# Reshaping a minibinder against a bacterial rubrerythrin-domain protein

The starting design was a 93-residue minibinder that laid two strands, two helices and a connecting loop against a largely helical face of its target, a bacterial rubrerythrin diiron-binding domain-containing protein.

Target sequence: MDGKEVLYMLAEHEKVIGDFYRALSRCFPDRRQFWERIADEEYVHRDAVLSLLEPLENGAIRFTGRFNKTAITTSLNFVKARTAAAEAGTIQQAEAFATAASIEASLLERMGFDAFAGDADELQRVKDKLLRETRLHHTMIVTEKDRANMK

Starting design: SDEIKVDVEFDPDTKKLKVYIIDEDGNKGLLFVINNDDAINIIYAIAKGSFSEEEVKFLKQIAKEAKEVLKKQENPEFYNELIINLELIEAYD

Folding the sequences together gives this model.
Amino acid sequence: MDGKEVLYMLAEHEKVIGDFYRALSRCFPDRRQFWERIADEEYVHRDAVLSLLEPLENGAIRFTGRFNKTAITTSLNFVKARTAAAEAGTIQQAEAFATAASIEASLLERMGFDAFAGDADELQRVKDKLLRETRLHHTMIVTEKDRANMK
Amino acid sequence: SDEIKVDVEFDPDTKKLKVYIIDEDGNKGLLFVINNDDAINIIYAIAKGSFSEEEVKFLKQIAKEAKEVLKKQENPEFYNELIINLELIEAYD
């Protein structure tokens, strides 16, 4: 597996997570803007990951060999199945919040950016952006879940 | 599936289970982070039919391994609610 394939897989993972949140925005119209915002920011994360293709191709960053394809593909398939459940109307709001919180917590703990190394400022900026915004998404989802449970 | 190797770790400070996949090269990759609320919502989602048969089987495997990790903790009684919920997942018909 080469570094370009790894970047594409990591970007696709972000995109698929965005698709899940987009499906939730359609399922739960009283929270449409909440889920749409988070979905849009995952698509920005996809694009941020893809922005690393150029420094990878020009040698400013490199693939370290540290990447678990099975973990990413299993997560990707799980999120797609949750999207299908949302589109079918078989996902409850409490389940949607719990799924989203688990996705964001798992992104926070994921070692995917150990896959690339280098001195390029672009790599550090993408790592920092993804970490900061994923932490924010997790907080937003947990807070909104708690508010929903108080009703 | 039956072919997926998992490794479950527990962090008593955050009360989170970390579920890793072990690939054929022996590399660990994080799959899920699960707390007690997640376990409760998994039970609910299974009861509502939100998971496929294959997903339920995999969740049962995770629950069994997670329960055994928690029972080996120094003070497992602190995690009784989580253990009970994992047992409910494992035993779900």
């Amino acid at each position: 597996m080469d570094g370009k394939e790894v970047l594409y897989m990591l970007a696709e993972h972000e995109k698929v997570i965005g698709d899940f949140y987009r499906a939730l925005s359609r399922c739960f119209p009283d929270r449409r803007q909440f889920w749409e915002r988070i979905a849009d920011e995952e698509y920005v994360h996809r694009d941020a990951v893809l922005s690393l293709l150029e420094p990878l191709e020009n040698g400013a960053i490199r693939f370290t060999g540290r990447f678990n394809k099975t973990a990413i593909t299993t997560s990707l398939n799980f999120v797609k199945a949750r999207t299908a459940a949302a589109e079918a109307g078989t996902i409850q709001q409490a389940e949607a919040f719990a799924t989203a919180a688990s996705i964001e917590a798992s992104l926070l703990e994921r070692m995917g950016f150990d896959a690339f190394a280098g001195d390029a400022d672009e790599l550090q900026r993408v790592k920092d952006k993804l970490l900061r915004e994923t932490r924010l998404h997790h907080t937003m989802i947990v807070t909104e879940k708690d508010r929903a449970n108080m009703k | 599936s039956d072919e997926i190797k998992v490794d479950v770790e527990f962090d008593p400070d955050t009360k989170k289970l970390k579920v890793y996949i072990i690939d054929e090269d022996g590399n660990k990759g994080l799959l899920f982070v699960i707390n007690n609320d997640d376990a409760i919502n998994i039970i609910y989602a299974i009861a509502k039919g939100s998971f496929s048969e294959e997903e339920v089987k995999f969740l049962k495997q995770i629950a069994k391994e997670a329960k055994e990790v928690l029972k080996k903790q120094e003070n497992p009684e602190f995690y009784n609610e989580l253990i009970i919920n994992l047992e409910l997942i494992e035993a779900y018909d």

The binder's strands 2 and 3 ran along target N68 to F78 and S102 to R110, combining nonpolar packing with backbone hydrogen bonds. Helix 1 lay against target Q92, E95 and A98, while the following loop and helix 2 met target R82. All structures and outcomes here were computed, and none was tested experimentally.

Each design was built on the current lead, initially the starting design. Changed residues always belong to the binder.

## I4→H/L30→D/A45→N

L30, on strand 3, packed against target S106 and E109, and helix 1's A45 against target E95; I4 had no stable contact. With these changes, predicted binding weakened sharply, and no reliable pose emerged. An aspartate beside target E109 might have been repelled, though the changes could not be separated.

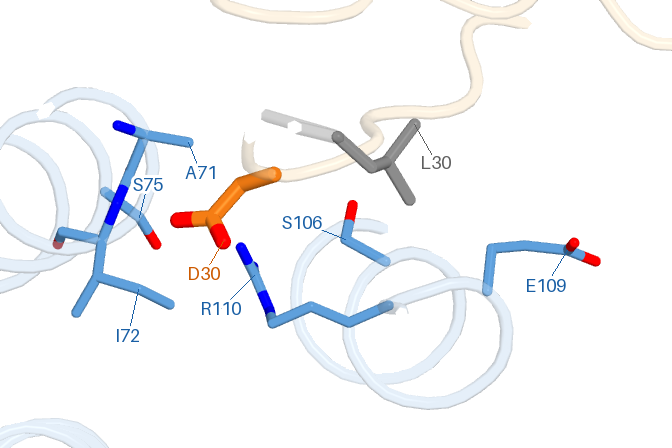
L30→D laid onto the earlier pose near target S106, E109 and R110, with the old side chain gray, the new one orange and target residues blue. In every panel, a dashed line is a polar contact in that particular model; some don't hold up in repeat predictions, and the text doesn't count them.

## K18→R/L30→I/D37→I

K18, on strand 2, formed a salt bridge with target E109, which L30 also touched; helix 1's D37 paired with target K145. The variant was predicted to bind about as before, and the lead stood. Arginine kept its bridge, and I30 kept a backbone hydrogen bond to target R110. I37 gave up the K145 pairing, suggesting that it was dispensable here.

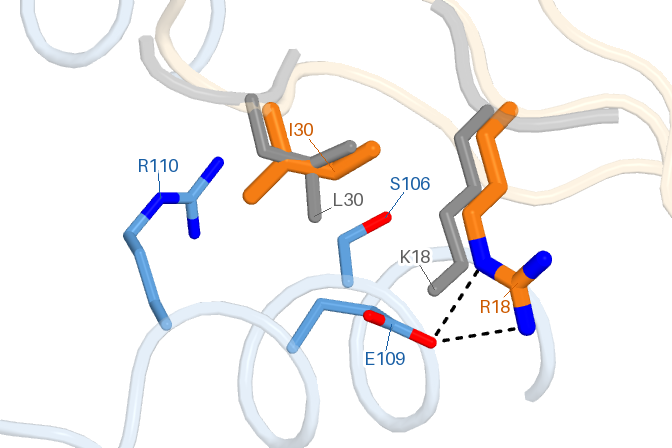
L30→I and K18→R beside target S106, E109 and R110.

## I21→V/L30→Y/F32→E

I21, on strand 2, packed against target T70, A71 and T74, L30 against target S106 and E109, and strand 3's F32 against target F78. The modelled complex appeared far less stable than the current lead, with no dependable placement. Putting a charge against the nonpolar F78 ring was a plausible cause.

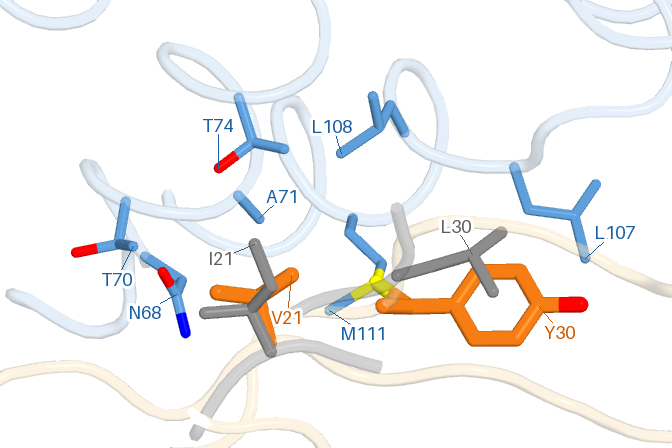
L30→Y and I21→V with target N68, T70, A71, T74, L107, L108 and M111.

## V33→M/F51→I

V33, on strand 3, made backbone hydrogen bonds to target S102 and S106 and packed against A105 and E109. The loop's F51 rested on target F78 and R82. The predicted outcome was a decline. M33 lost S106 and E109, and I51 only grazed R82, so a poorer fit at either site could have been responsible.

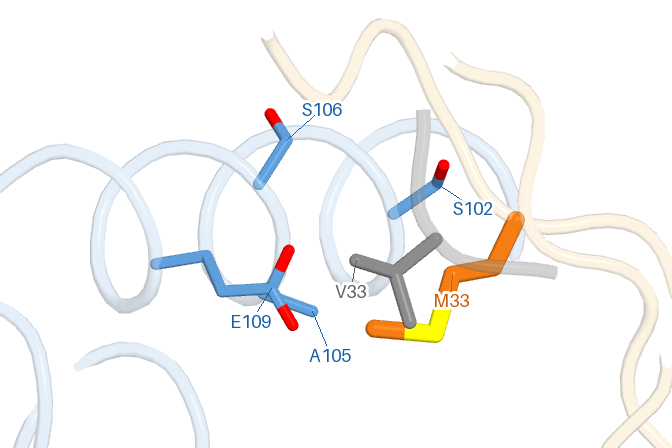
V33→M near target S102, A105, S106 and E109.

## L30→M/L31→I/F32→P

These consecutive strand residues touched target S106 and E109, T74 and S75, and F78, respectively. Predicted binding suffered. P32 reached more of the target, including S102 and I103, but M30 lost the backbone bond to target R110, and binder V33 lost its bond to target S106. Proline lacks an amide hydrogen and may have distorted the strand.

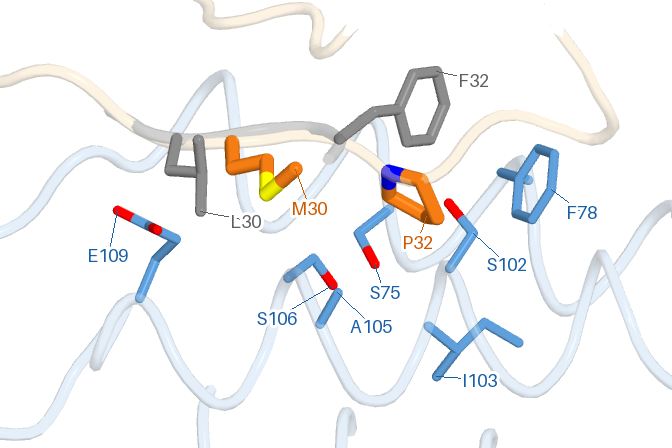
L30→M and F32→P among target S75, F78, S102, I103, S106 and E109.

## I21→E/F32→Q

I21 had covered target T70, A71 and T74, and F32 had met target F78. These changes pushed predicted binding steeply downward, leaving no trustworthy pose. Both put polar groups at packing sites, where shedding water was probably costly.

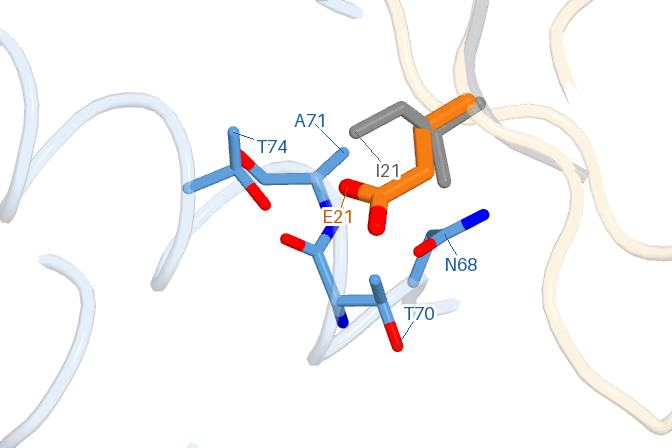
I21→E laid onto the earlier pose beside target N68, T70, A71 and T74.

## K18→Y/Y44→R/F58→L

K18 paired with target E109, helix 1's Y44 touched target Q92, and helix 2's F58 touched target T74. With all three replaced, predicted binding persisted essentially unchanged, and the lead stayed. Y18 and R44 made no lasting contact and L58 only brushed T74, suggesting that the original contacts contributed little.

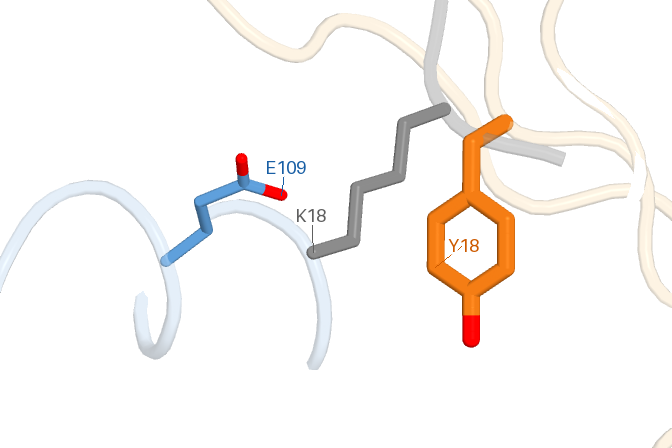
K18→Y beside target E109.

## F32→L/Y44→R/F51→W

F32 and F51 both contacted target F78, with F51 also on R82, while Y44 touched target Q92. The variant was predicted to bind more loosely. W51 kept both partners and added a hydrogen bond to target E95, but L32 scarcely reached F78, and R44 again found no partner. Losing the aromatic pairing at position 32 may have outweighed the new bond.

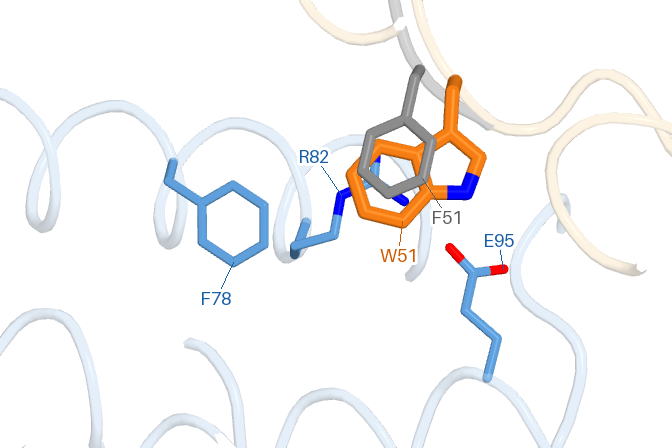
F51→W with target F78, R82 and E95.

## D23→L/E55→D

D23, on strand 2, lay against target N68, and helix 2's E55 formed a salt bridge with target R82. The computed complex appeared much less stable and had no convincing pose. Leucine's side chain cannot hydrogen-bond to an asparagine, and the shorter aspartate may have failed to reach R82.

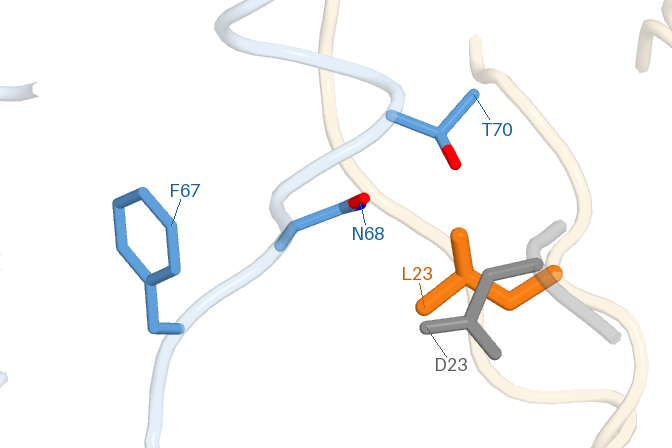
D23→L near target F67, N68 and T70.

## F32→E/I40→L/S50→E

F32 packed on target F78, the loop's S50 hydrogen-bonded to target R82, T90 and E95, and helix 1's I40 had no regular partner. The result was a large predicted decline, without a settled pose. Besides again charging position 32, this design put a glutamate near target E95, a possible source of repulsion.

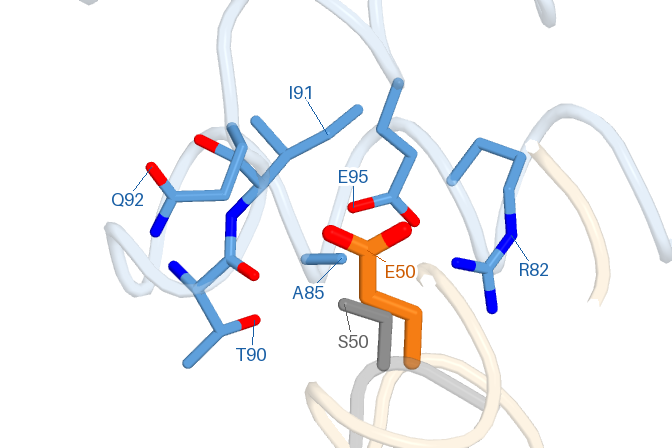
S50→E laid onto the earlier pose among target R82, T90, Q92 and E95.

## N27→I/L30→H/L31→S

Along strand 3, N27's backbone bonded to target N68, L30 met target S106 and E109, and L31 covered target T74 and S75. Predicted binding suffered badly, and the binder could not be placed reliably. Making both leucines polar probably removed much of the strand's hydrophobic grip.

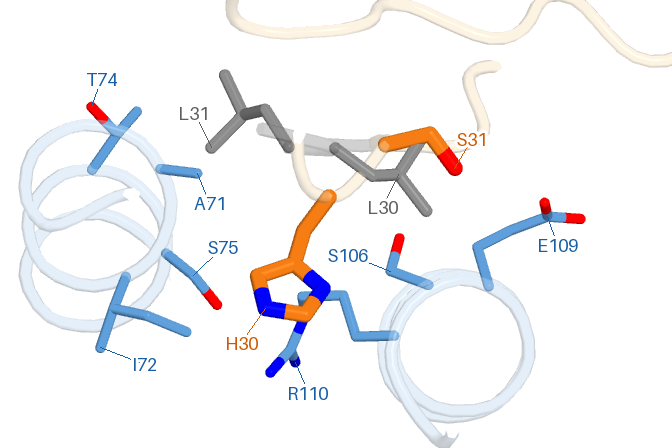
L30→H and L31→S near target T74, S75, S106, E109 and R110.

## F51→H/L59→F

F51 packed against target F78 and R82, whereas helix 2's L59 had no consistent contact. This pair moved predicted binding upward and became the current lead. H51 left F78 but both packed against R82 and hydrogen-bonded to it, while F59 lightly touched F78. A compact polar ring may have suited the charged surroundings, although F59 could have contributed too.

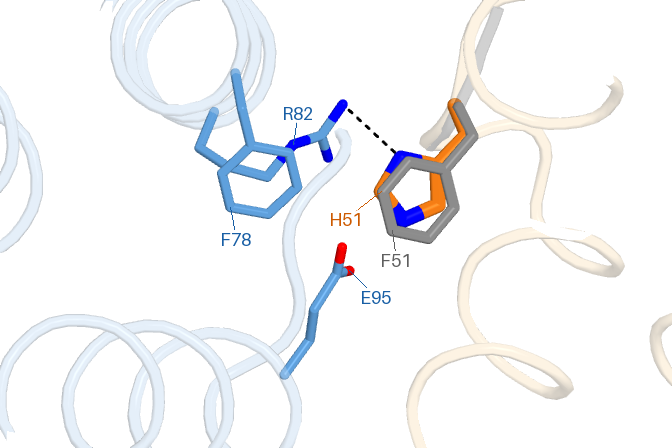
F51→H with target F78, R82 and E95.

## I21→V/I40→L/N41→D

In the current lead, I21 packed on target T70 and A71, with a backbone bond to N68. On helix 1, N41 touched target A98, and I40 stayed clear. With these changes, predicted binding strengthened, and all three were carried forward.

V21 kept the packing without the bond, L40 remained clear, and D41 met target A94. Binder D38 and I42 now reached target A98, and D38 paired with target K145, so a reseating of helix 1 may explain the gain. I21→V and I40→L had each appeared in a much poorer design, which pointed to their companions there, notably F32→E.

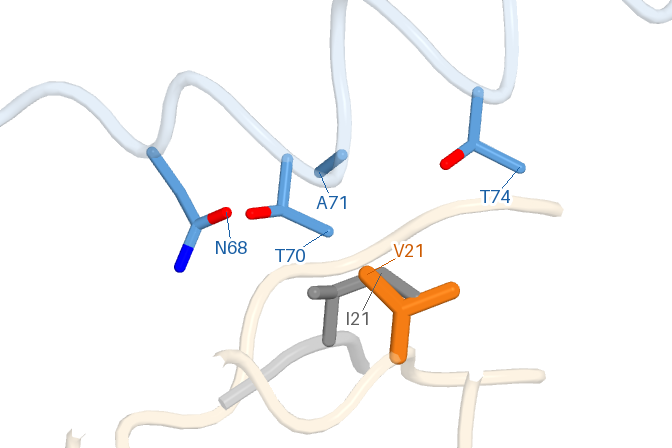
I21→V beside target N68, T70, A71 and T74.

## S52→T/F58→L/Y92→L

F58 rested on target T74; the binder's loop residues S52 and Y92 had no persistent contacts. The variant was predicted to bind more tightly and took over as the current lead. T52 grazed target A81 and R82, L58 stayed on T74, and L92 remained uninvolved. Binder H51 now hydrogen-bonded to target E95, and binder E55 gained packing on target F78 and A81. The loop and helix 2 perhaps settled better, though no single change could be credited.

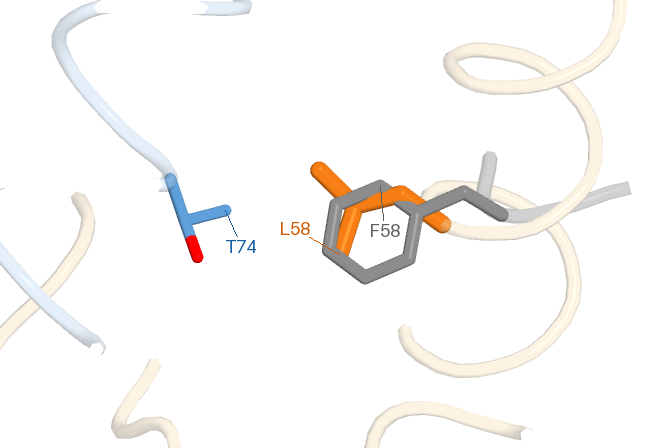
F58→L against target T74.

## V21→L/V33→A

V21 packed on target T70 and A71, and V33 on target A105, S106 and E109. The modelled complex appeared far less stable than the current lead. L21 added contacts with target T74 and N68, but A33 retained only the backbone bond to target S102, and binder L31 lost its backbone bond to target R110. Alanine was probably too small to seat the strand.

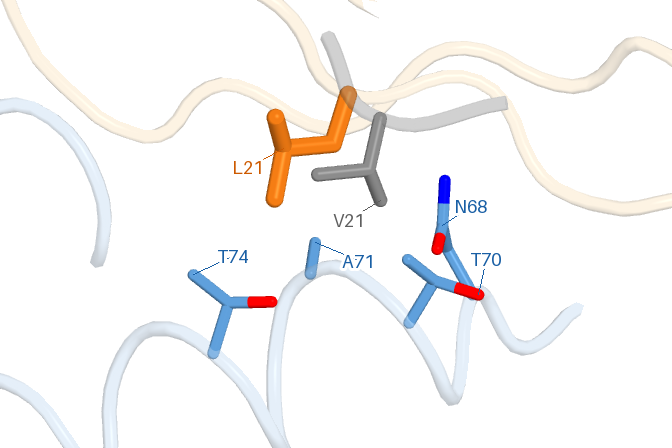
V21→L near target N68, T70, A71 and T74.

## L31→Q/I34→N/A45→N

On strand 3, L31 covered target T74 and S75 and I34 skimmed target S102; A45 sat against target E95. The predicted outcome was a severe decline, with no credible pose. Three nonpolar side chains had become amides, which probably packed poorly at these sites.

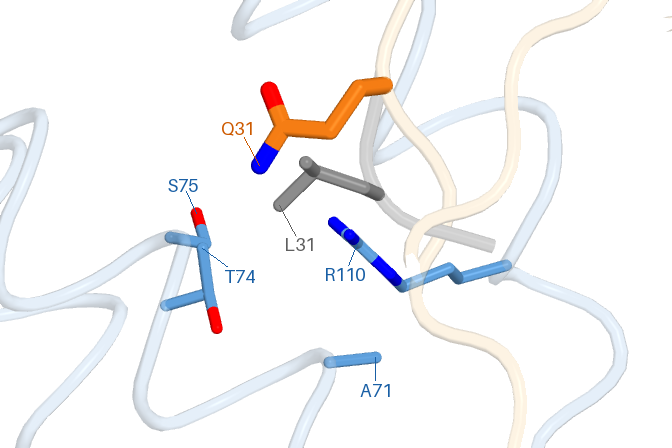
L31→Q laid onto the earlier pose near target A71, T74, S75 and R110.

## V33→L/H51→Y

V33 was held against target S102, A105, S106 and E109, while H51 packed on target R82 and hydrogen-bonded to E95. Predicted binding suffered greatly. Like methionine and alanine, L33 lost S106 and E109, suggesting that the site needed valine's particular shape. Y51 reached target F78 but gave up the E95 hydrogen bond.

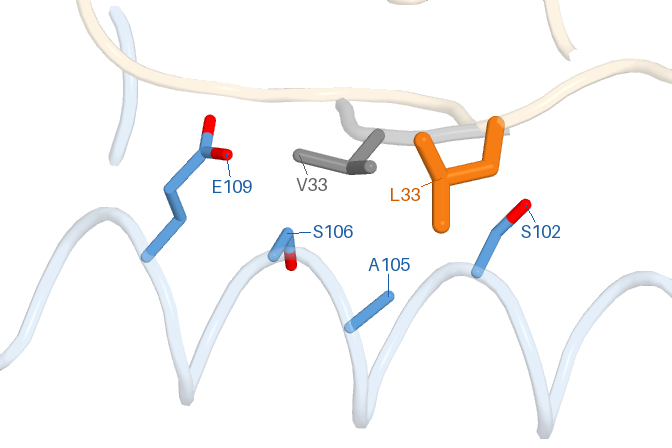
V33→L with target S102, A105, S106 and E109.

## L31→F/H51→R

L31 packed on target T74 and S75, and H51 spanned target R82 and E95. These changes pushed predicted binding downward. F31 kept its contacts and added target F78, whereas R51 lost E95 and hardly touched R82. Repulsion between the two arginines was a plausible reason, though the bulkier F31 could not be excluded.

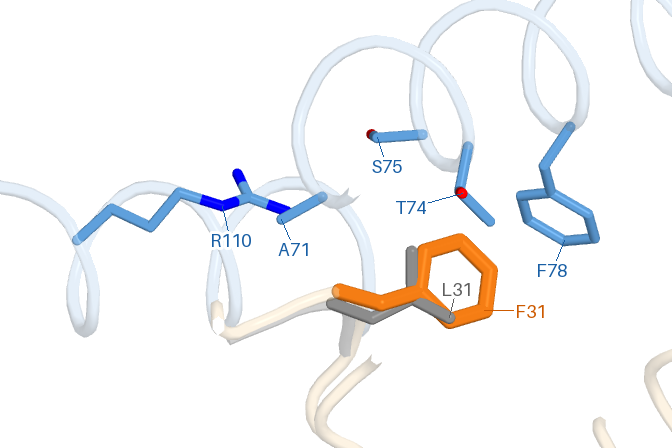
L31→F among target A71, T74, S75, F78 and R110.

## What this target wants from a binder

The best design carried I21→V/I40→L/N41→D/F51→H/S52→T/F58→L/L59→F/Y92→L. It was predicted to bind far better than the starting design, with a confidently modelled interface.

Final design: SDEIKVDVEFDPDTKKLKVYVIDEDGNKGLLFVINNDDALDIIYAIAKGSHTEEEVKLFKQIAKEAKEVLKKQENPEFYNELIINLELIEALD

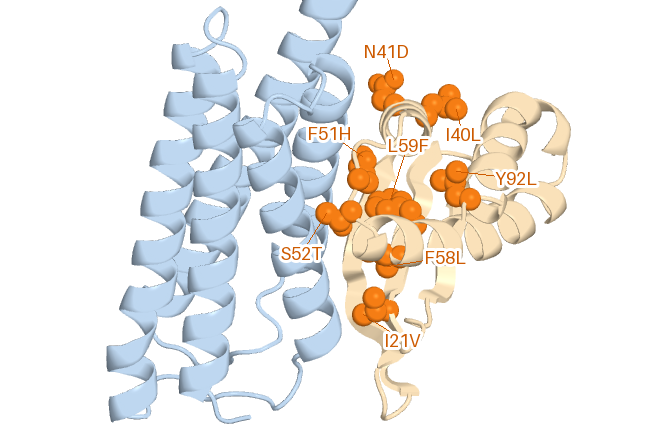
The whole final complex, with the target pale blue, the binder pale orange and side chains that differ from the start shown as orange spheres.

The predictions favored a nonpolar strand 3 with its backbone bonded to target S102, S106 and R110. That meant leucine or isoleucine at binder position 30, leucine at 31 over target T74 and S75, phenylalanine at 32 against target F78, and valine at 33. Every design that altered 31, 32 or 33 fared worse, although always alongside other changes. Valine or isoleucine at 21 suited target T70 and A71.

Around this core, the predictions favored polar partners: binder H51 between target R82 and E95, E55 paired with target R82, D38 with target K145, and D23 with target N68. Small A45 remained against target E95, while binder positions 18, 37, 44 and 58 appeared more forgiving.

The models argued against polar residues at binder positions 21 and 30 to 32, resizing V33, and placing like charges beside target R82, E95 or E109. Extra contacts at one position did not ensure better predicted binding, particularly when strand 3 lost its hold.